Client: What surface does this minibinder cover on its target, the TipAS antibiotic-recognition domain-containing protein from Acidobacteriota?

The target sequence is: MQNNMDWTQKYYSEEVRQKLEERRTVSPDVVEKGQRDWASLIREVEEAVAAGIDPGSEKAQALAARWSELIKAFTGGDAEIQAGLNKLYADQTNWPTTFPKPYSDEVGNFICTAMGTREKK

The starting binder, 69 residues long, is: SNESEMARELRRIAEEVVRKYGPKDEAELNRALYKELDKRGISVDYNSLPFLIVLGRIIEKVMEKARQQ

Computed backbone of the complex, before any changes:
């Protein structure tokens, strides 16, 4: 079967798709840094989950803040890119079954809880 | 957690790149891997934040394994 990673295109406008492709070709170092930063952050969250860190703690709050920063780095503050990303994750049950999970449910739940705890203050 | 067919293929390609080119760090592996994916006609675009994350984790794990050798 053809190994094409473009199944996400349906969640983005043509304009957004062009912006994202241009960033890859013009600023590959930014993409590379993003990949490293996400991998590092996810590992730290995995460690926090395994250690039983309280999602309301300062450590968990710092991890949640870094998660938000990496999302902003991906979107570049572009509301249309953010909207497409939101649609993508809202439709997660329809992702191709061949696509690997980017992070565990435990990691996602930890971050979501940590972000929710901030808002309740 | 079932490792998908795509994740296995990407990991195999990354491991081949390590053997062939001997990248010294994740940045070198990243650049060499993108070139290899392009050569094989495997489309990669920034529309896919999930893919960016997945690939970064594969690169990290492959380089970690290579350093243990």
């Amino acid at each position: 079967m053809q190994n094409n990673m473009d199944w996400t295109q349906k969640y983005y406008s043509e304009e957004v798709r062009q912006k994202l492709e241009e960033r890859r070709t013009v600023s590959p170092d930014v993409v590379e840094k993003g990949q490293r930063d996400w991998a590092s952050l996810i590992r730290e969250v995995e460690e926090a989950v395994a250690a039983g860190i309280d999602p309301g703690s300062e450590k968990a709050q710092a991890l949640a803040a870094r998660w938000s920063e990496l999302i902003k780095a991906f979107t570049g503050g572009d509301a249309e890119i953010q909207a497409g990303l939101n649609k993508l994750y809202a439709d997660q049950t329809n992702w191709p079954t061949t696509f690997p999970k980017p992070y565990s449910d435990e990691v996602g739940n930890f971050i979501c809880t940590a972000m929710g705890t901030r808002e309740k203050k | 957690s079932n490792e998908s067919e795509m994740a296995r293929e990407l990991r195999r390609i990354a491991e081949e790149v390590v053997r062939k080119y001997g990248p010294k760090d994740e940045a070198e592996l990243n650049r060499a891997l993108y070139k290899e994916l392009d050569k094989r006609g495997i489309s990669v675009d920034y529309n896919s934040l999930p893919f960016l994350i997945v690939l970064g984790r594969i690169i990290e794990k492959v380089m970690e394994k290579a350093r243990q050798q």

Consultant: It covers a hydrophobic patch formed by several helices and a proline-containing loop, along with a charged rim. Every structure and outcome here is a computed prediction, not an assay measurement.

Leu49 through Val54, on the binder's third helix, meet the patch, which includes target Trp38, Phe74, Leu85, Tyr89, Trp95 and Phe99. Farther along, binder Arg57 and Glu60 form salt bridges with target Glu46 and Arg43. The first helix lies against target Met5 and Pro100, and the second against Glu32 and Gln35. Each mutant is compared with the incumbent, the best design so far.

Client: What does Leu49Glu do in the third helix?

Consultant: Predicted binding is about the same, so the starting design stays. Glutamate keeps leucine's contacts with target Trp38, Phe74 and Leu85, and also touches and hydrogen-bonds to Tyr89. That bond may offset the cost of placing a charge among hydrophobic groups.

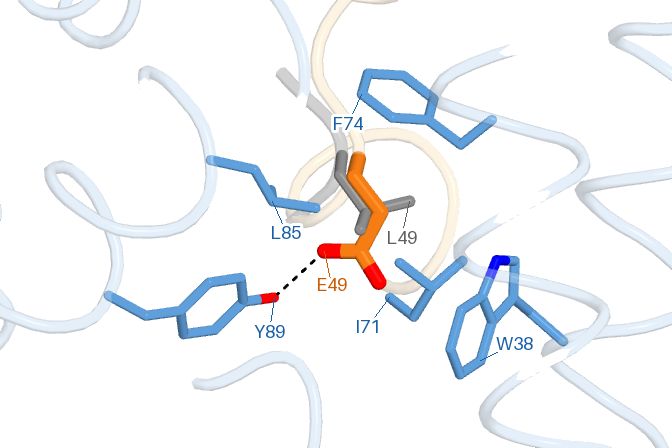
Leu49Glu beside target Trp38, Phe74, Leu85 and Tyr89, with the old side chain gray, the new one orange and target residues blue. Dashes in these pictures mark polar contacts in a single prediction; the discussion ignores those that don't recur across predictions.

Client: And its neighbor, Pro50Met?

Consultant: It ranks level with the incumbent and is not kept. Proline touches target Leu88, Tyr89, Trp95 and Phe99. Methionine gives up Leu88 and Tyr89 but reaches Trp7, while the binder's first helix loses some contacts. It looks like an even trade.

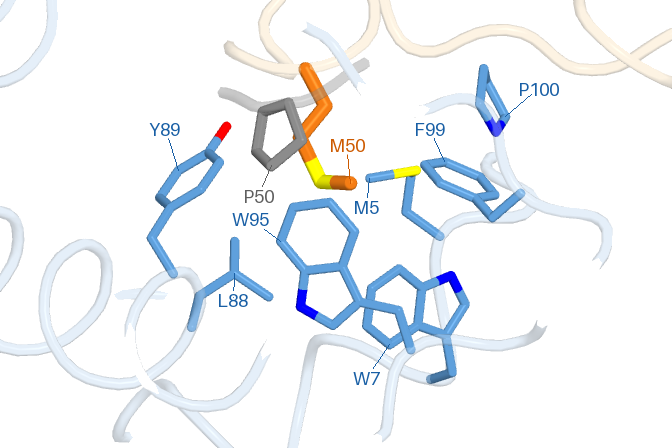
Pro50Met with target Trp7, Leu88, Tyr89, Trp95 and Phe99.

Client: How does Ala27Phe+Val44Tyr+Pro50Phe fare?

Consultant: It ranks worse and is dropped. Binder Phe27, in the second helix, rests on target Glu32, which alanine only grazes, and loop position 44 makes no lasting contact either way. Phe50 leaves target Leu88, Tyr89 and Trp95 for Pro100 and Pro102. The ring may fit proline's niche poorly, though its effect is not isolated.

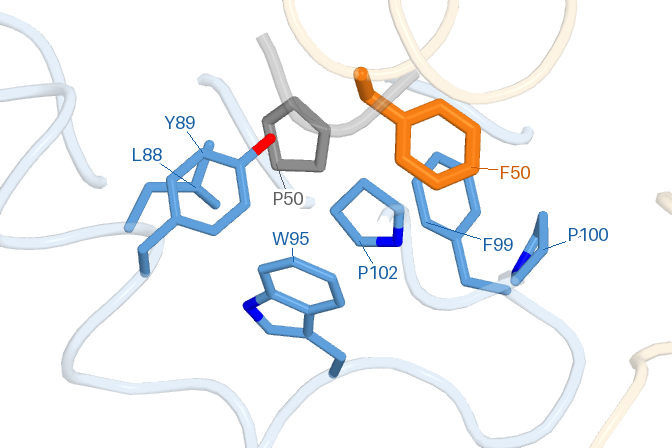
Pro50Phe with target Leu88, Tyr89, Trp95, Phe99, Pro100 and Pro102.

Client: What about Leu10Ile in the first helix?

Consultant: The ranking hardly moves, and leucine stays. Isoleucine loses the contact with target Met5, and binder Ser4 lets go of target Thr98, which suggests that these contacts contribute little.

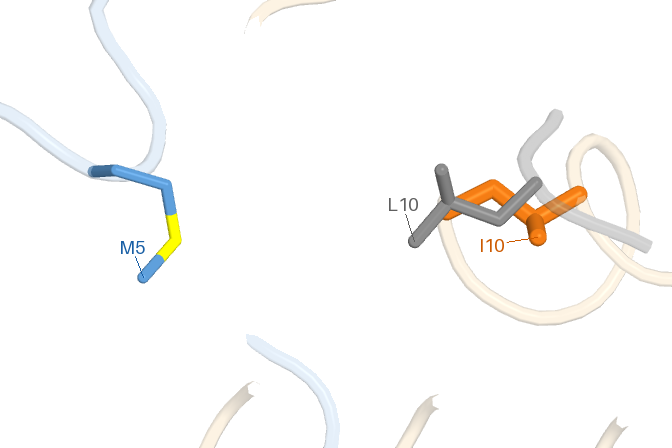
Leu10Ile with target Met5.

Client: What happens with Leu52His in the third helix?

Consultant: Predicted binding is essentially unchanged, so the incumbent holds. Leucine lies against target Gln35 and Trp38. Histidine loses Trp38, adds Val31, Gly34 and Phe74, and hydrogen-bonds to the Gln35 backbone. The site seems to tolerate a polar ring that finds a partner.

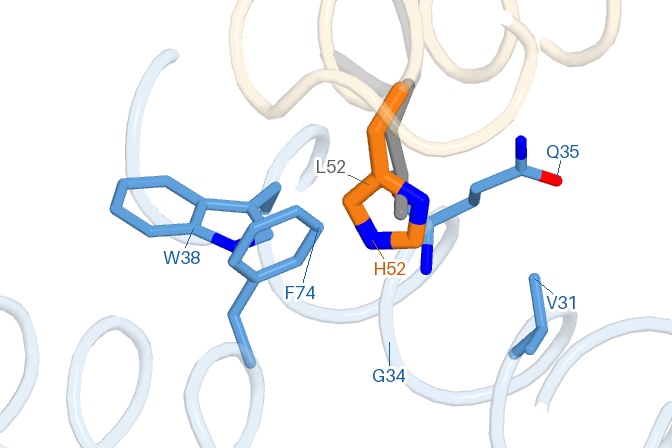
Leu52His with target Val31, Gly34, Gln35, Trp38 and Phe74.

Client: And Glu60Met, farther along that helix?

Consultant: It is predicted to boost binding greatly and becomes the incumbent. Methionine keeps the contact with target Ala39 and replaces the salt bridge to Arg43 with packing against that residue. An exposed salt bridge often earns little because water competes for both charges, so covering alanine and arginine's hydrocarbon stem may be worth more. Shifts elsewhere could also contribute, such as binder Glu26 settling against target Arg36.

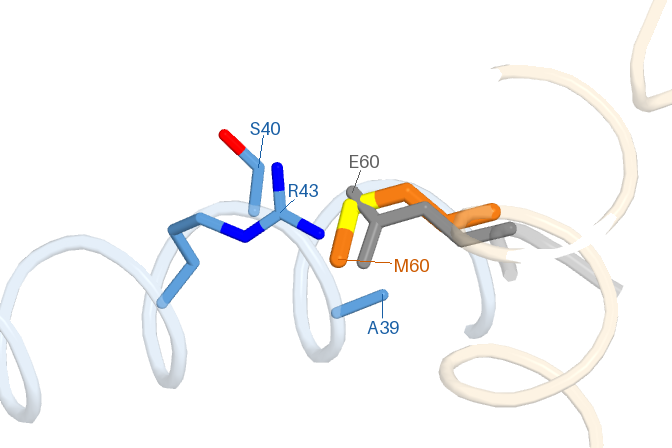
Glu60Met with target Ala39, Ser40 and Arg43.

Client: With Met60 in place, what does Leu49Met+Leu55Asp+Glu64Arg do?

Consultant: Predicted binding is far weaker, and the mutant is rejected. In the incumbent's third helix, Leu49 sits in the hydrophobic patch, Leu55 brushes target Gln35, and Glu64 pairs with target Arg43. The mutant cannot be placed reliably, so its contacts are unknown. Repulsion between the new arginine and Arg43 is plausible, but any of these mutations could be responsible.

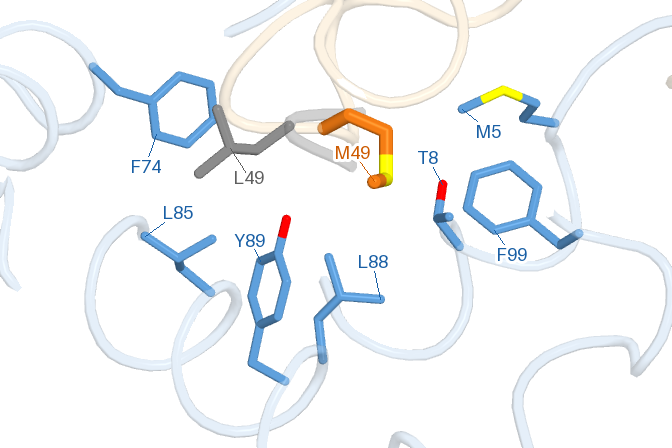
Leu49Met with target Phe74, Leu85, Leu88 and Tyr89.

Client: How about Asn47Phe+Ser48Phe+Leu52Phe?

Consultant: That combination ranks worse and is set aside. In the binder's loop, Phe47 exchanges target Leu20 and a hydrogen bond to Glu21 for contact with Arg24, while Phe48 adds Met5 and Tyr12. Phe52 gains target Gly34 and Trp38 but loses Phe74. Binder Asp45 also loses its hydrogen bond to target Thr8, so the aromatic packing may not repay the lost polar contacts.

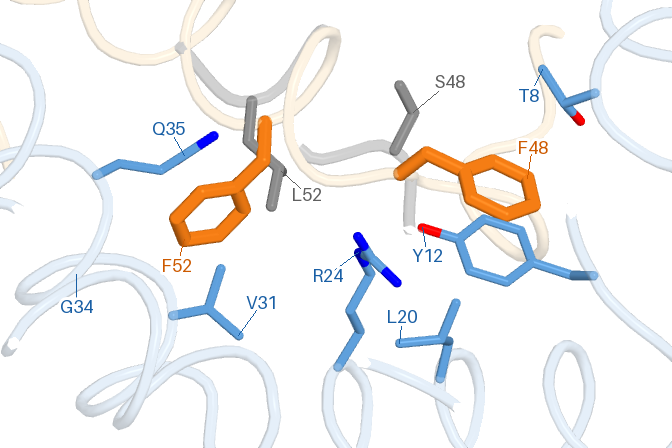
Leu52Phe and Ser48Phe with target Thr8, Tyr12, Val31, Gly34 and Gln35.

Client: What does Tyr34Asn do in the second helix?

Consultant: It is predicted to diminish binding, so the incumbent stands. Tyrosine hydrogen-bonds to target Gln35, whereas asparagine finds no stable partner here, probably because it falls short in this pose.

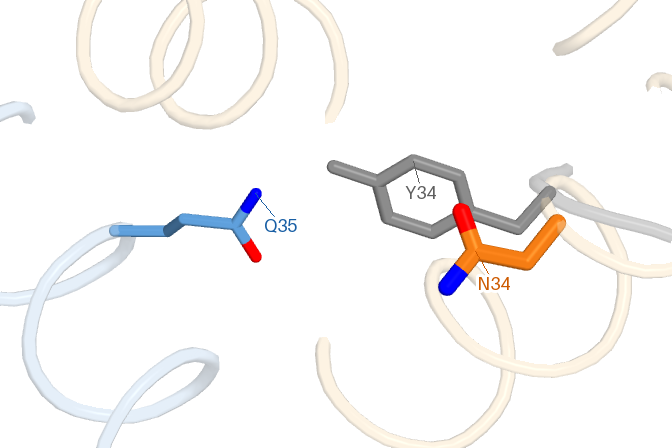
Tyr34Asn with target Gln35.

Client: And Gly22Lys?

Consultant: It ranks about the same and is not adopted. Neither residue engages the target from the loop between the binder's first two helices, which fits the lack of effect.

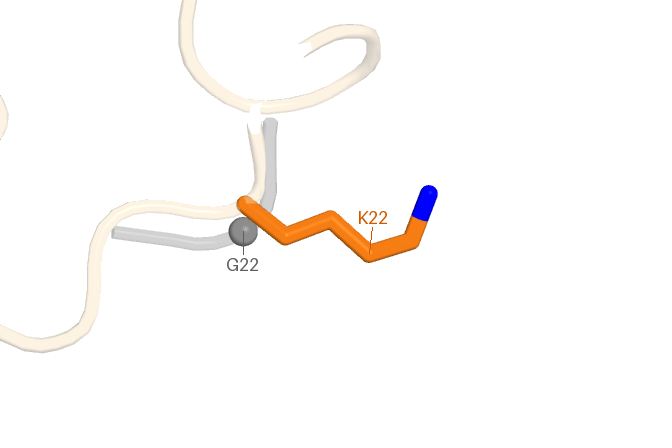
Gly22Lys, with no target residue near enough to draw.

Client: What comes of Ser48Asn+Lys61Arg?

Consultant: Predicted binding is stronger, and both mutations join Met60 in the incumbent. Asn48 keeps serine's contact with target Thr8 and adds a hydrogen bond to the Met5 backbone. In the third helix, Lys61 skims target Arg43, and Arg61 brings a like charge close to it. The hydrogen bond is the likelier benefit, though neither mutation is seen alone.

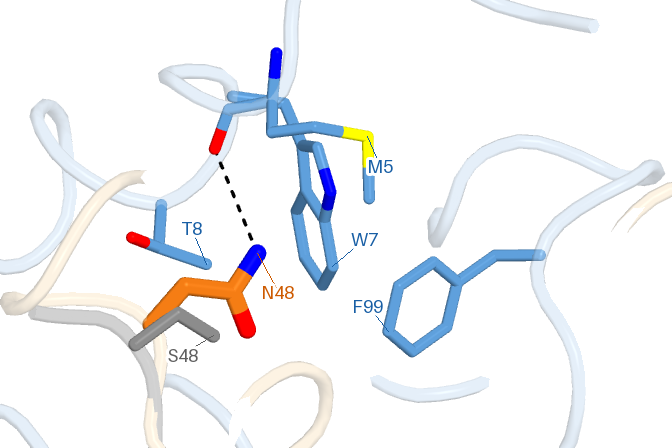
Ser48Asn with target Met5, Trp7, Thr8 and Phe99.

Client: How does Ala7Val+Arg57Glu compare?

Consultant: It ranks far worse and is discarded. Val7, in the first helix, touches target Pro100 as alanine does. Binder Arg57 lies along target Ala39 and Ile42, pairs with Glu46 and hydrogen-bonds to the Pro102 backbone, whereas glutamate retains only a faint touch on Ala39. Losing that network and reversing the charge near Glu46 is the probable cause, although valine may share the blame.

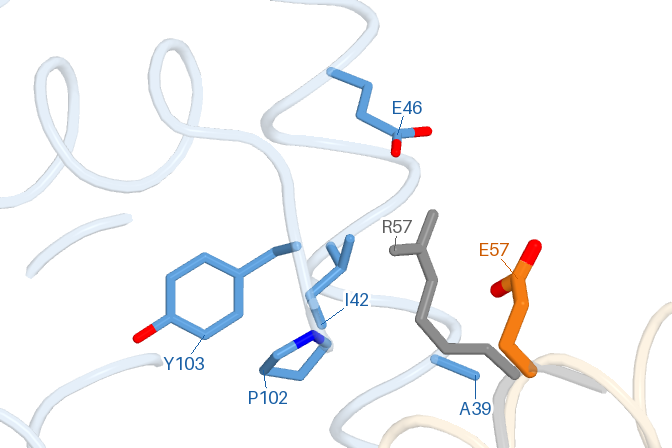
Arg57Glu with target Ala39, Ile42, Glu46 and Pro102.

Client: What about Tyr34Asn+Leu52Ile+Ile59Val?

Consultant: Together they are predicted to boost binding, and all three enter the incumbent. This time Asn34 preserves the hydrogen bond to target Gln35. Ile52 still rests on Gln35 but loses a backbone hydrogen bond, and position 59 in the third helix remains off the interface. Binder Ala27 gains contact with target Arg36, while Ser4 and Asn30 gain hydrogen bonds to target Thr98 and Glu32. Since Tyr34Asn alone ranks worse on an earlier incumbent, its effect may depend on how the surrounding residues seat the helix.

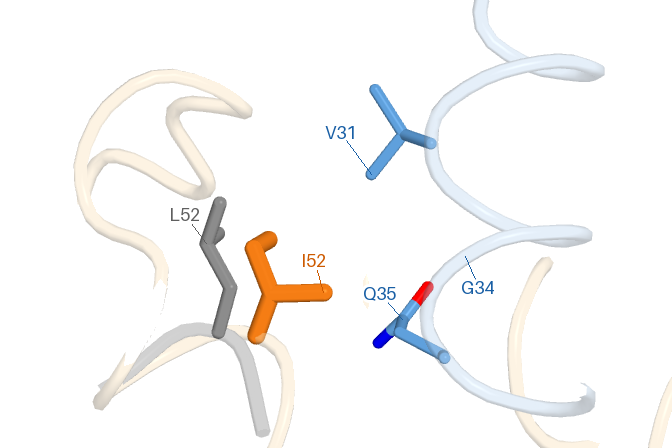
Leu52Ile with target Val31, Gly34 and Gln35.

Client: And Val44Glu, in the loop before the third helix?

Consultant: Predicted binding is weaker, so valine stays. Valine lightly touches target Val31 and Gln35, while glutamate just reaches Glu21 and Arg24. Binder Asp38 gains a salt bridge to Arg24, but Glu26, Asn30 and Tyr46 lose interactions with target Arg36, Glu32 and Val26. The pose seems to shift at a net cost.

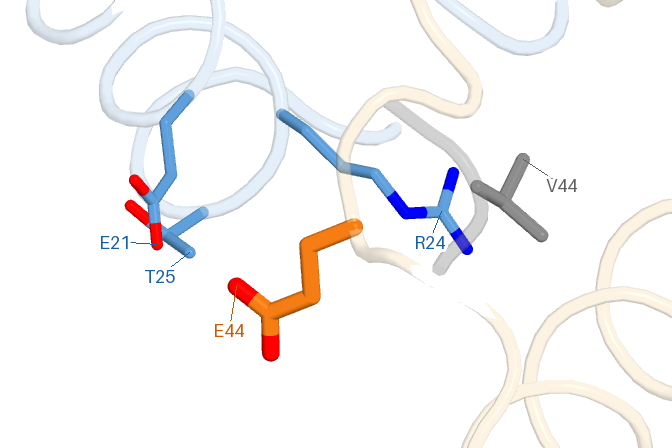
Val44Glu with target Glu21, Arg24 and Thr25, the old binder overlaid on the new pose.

Client: What does Ala27Trp do?

Consultant: It makes no clear difference to the ranking and is not retained. Alanine touches target Arg36, and tryptophan spreads over Glu32 and Lys33 as well. Binder Asn30 meanwhile switches from target Glu32 to Arg36. Covering more of these flexible, charged side chains apparently earns little.

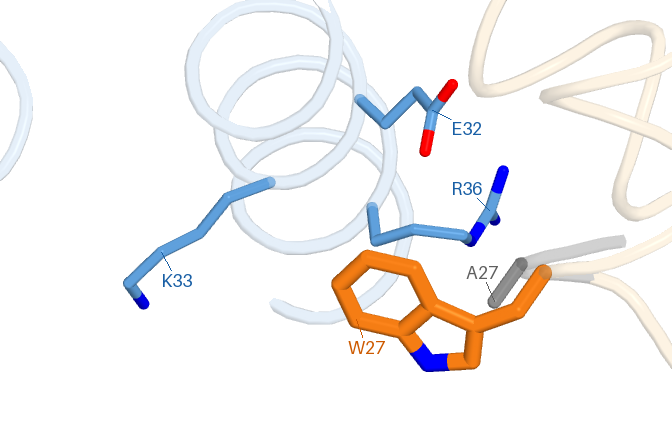
Ala27Trp with target Glu32, Lys33 and Arg36.

Client: How about Glu26Gln+Leu55Lys?

Consultant: The pair is predicted to diminish binding, leaving the incumbent in place. Gln26, in the second helix, still touches target Arg36 but lacks the complementary charge. Lys55 replaces leucine's packing on target Gln35 with a hydrogen bond. Both make the binder more positive near Arg36, which may be unfavorable, but their effects cannot be separated.

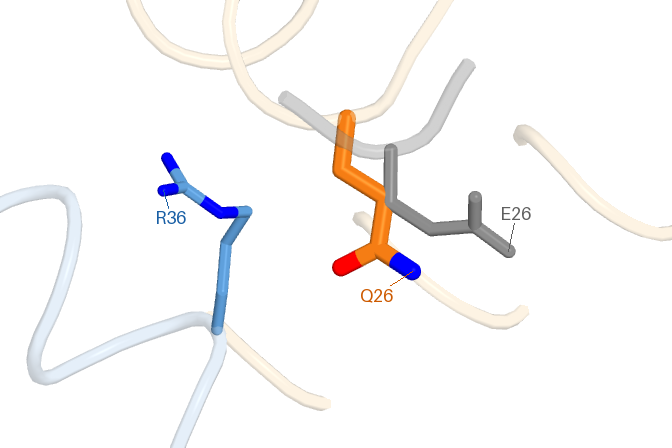
Glu26Gln with target Arg36.

Client: And Ile42Lys+Val44Leu+Phe51His?

Consultant: This mutant ranks far worse and is not kept. In the binder's loop, position 42 moves from target Met1 to Met5, Leu44 meets Glu21, and Tyr46 loses target Val26 and Val30. In the third helix, His51 keeps phenylalanine's contact with target Phe99, adding Trp7 and a hydrogen bond to the Met5 backbone. Extra polarity beside hydrophobic groups or a displaced loop may hurt, but the contacts do not clearly explain so large a drop.

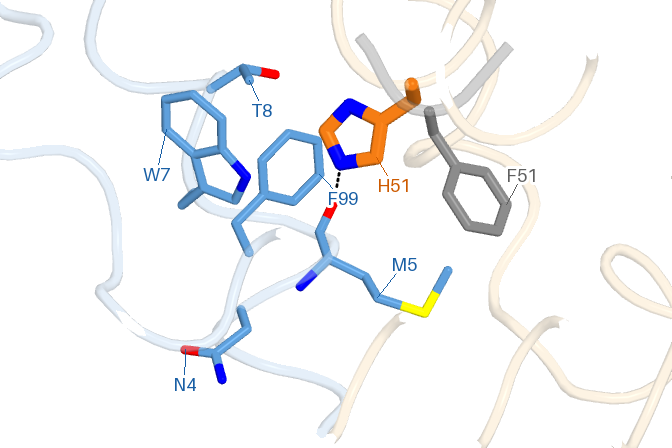
Phe51His with target Met5, Trp7 and Phe99.

Client: Which design is best overall?

Consultant: The one carrying Tyr34Asn+Ser48Asn+Leu52Ile+Ile59Val+Glu60Met+Lys61Arg. It ranks far better than the start, and its interface is predicted with confidence.

Its sequence is: SNESEMARELRRIAEEVVRKYGPKDEAELNRALNKELDKRGISVDYNNLPFIIVLGRIVMRVMEKARQQ

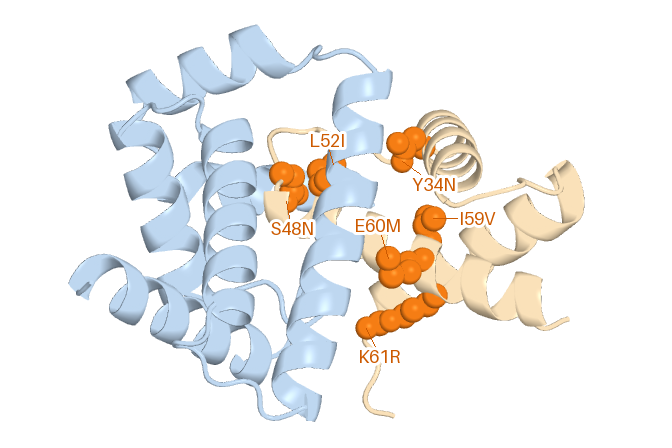
The final complex, with the target pale blue, the binder pale orange and side chains that differ from the start as orange spheres.

Client: So what does this target want from a binder?

Consultant: The predictions favor a hydrophobic face on the third helix. Binder Leu49 meets target Trp38, Phe74 and Leu85, Pro50 nestles among Leu88, Tyr89, Trp95 and Phe99, and binder Phe51, Ile53 and Val54 cover the target loop from Phe99 to Pro102. There is some latitude, since Leu49Glu, Pro50Met and Leu52His are each tolerated without gain.

At the rim, the clearest preference is for methionine over glutamate at binder position 60, against target Ala39 and Arg43. Arginine at 57, paired with target Glu46, also appears favored, as do glutamates at 26 and 64 near the target's arginines, though that evidence comes from combined mutations. Asparagine at 48 and a hydrogen bond from position 34 to target Gln35 accompany better rankings, although Asn48 ends up simply packing against target Met5.

The predictions argue against an acid at binder position 44, and against combinations that reverse the charge at 57 or 64, crowd aromatic rings into 47, 48 and 52 or into 50, or put polar side chains at 51 or 55. They favor a snug hydrophobic center with matched charges around it, and extra bulk alone brings no predicted gain.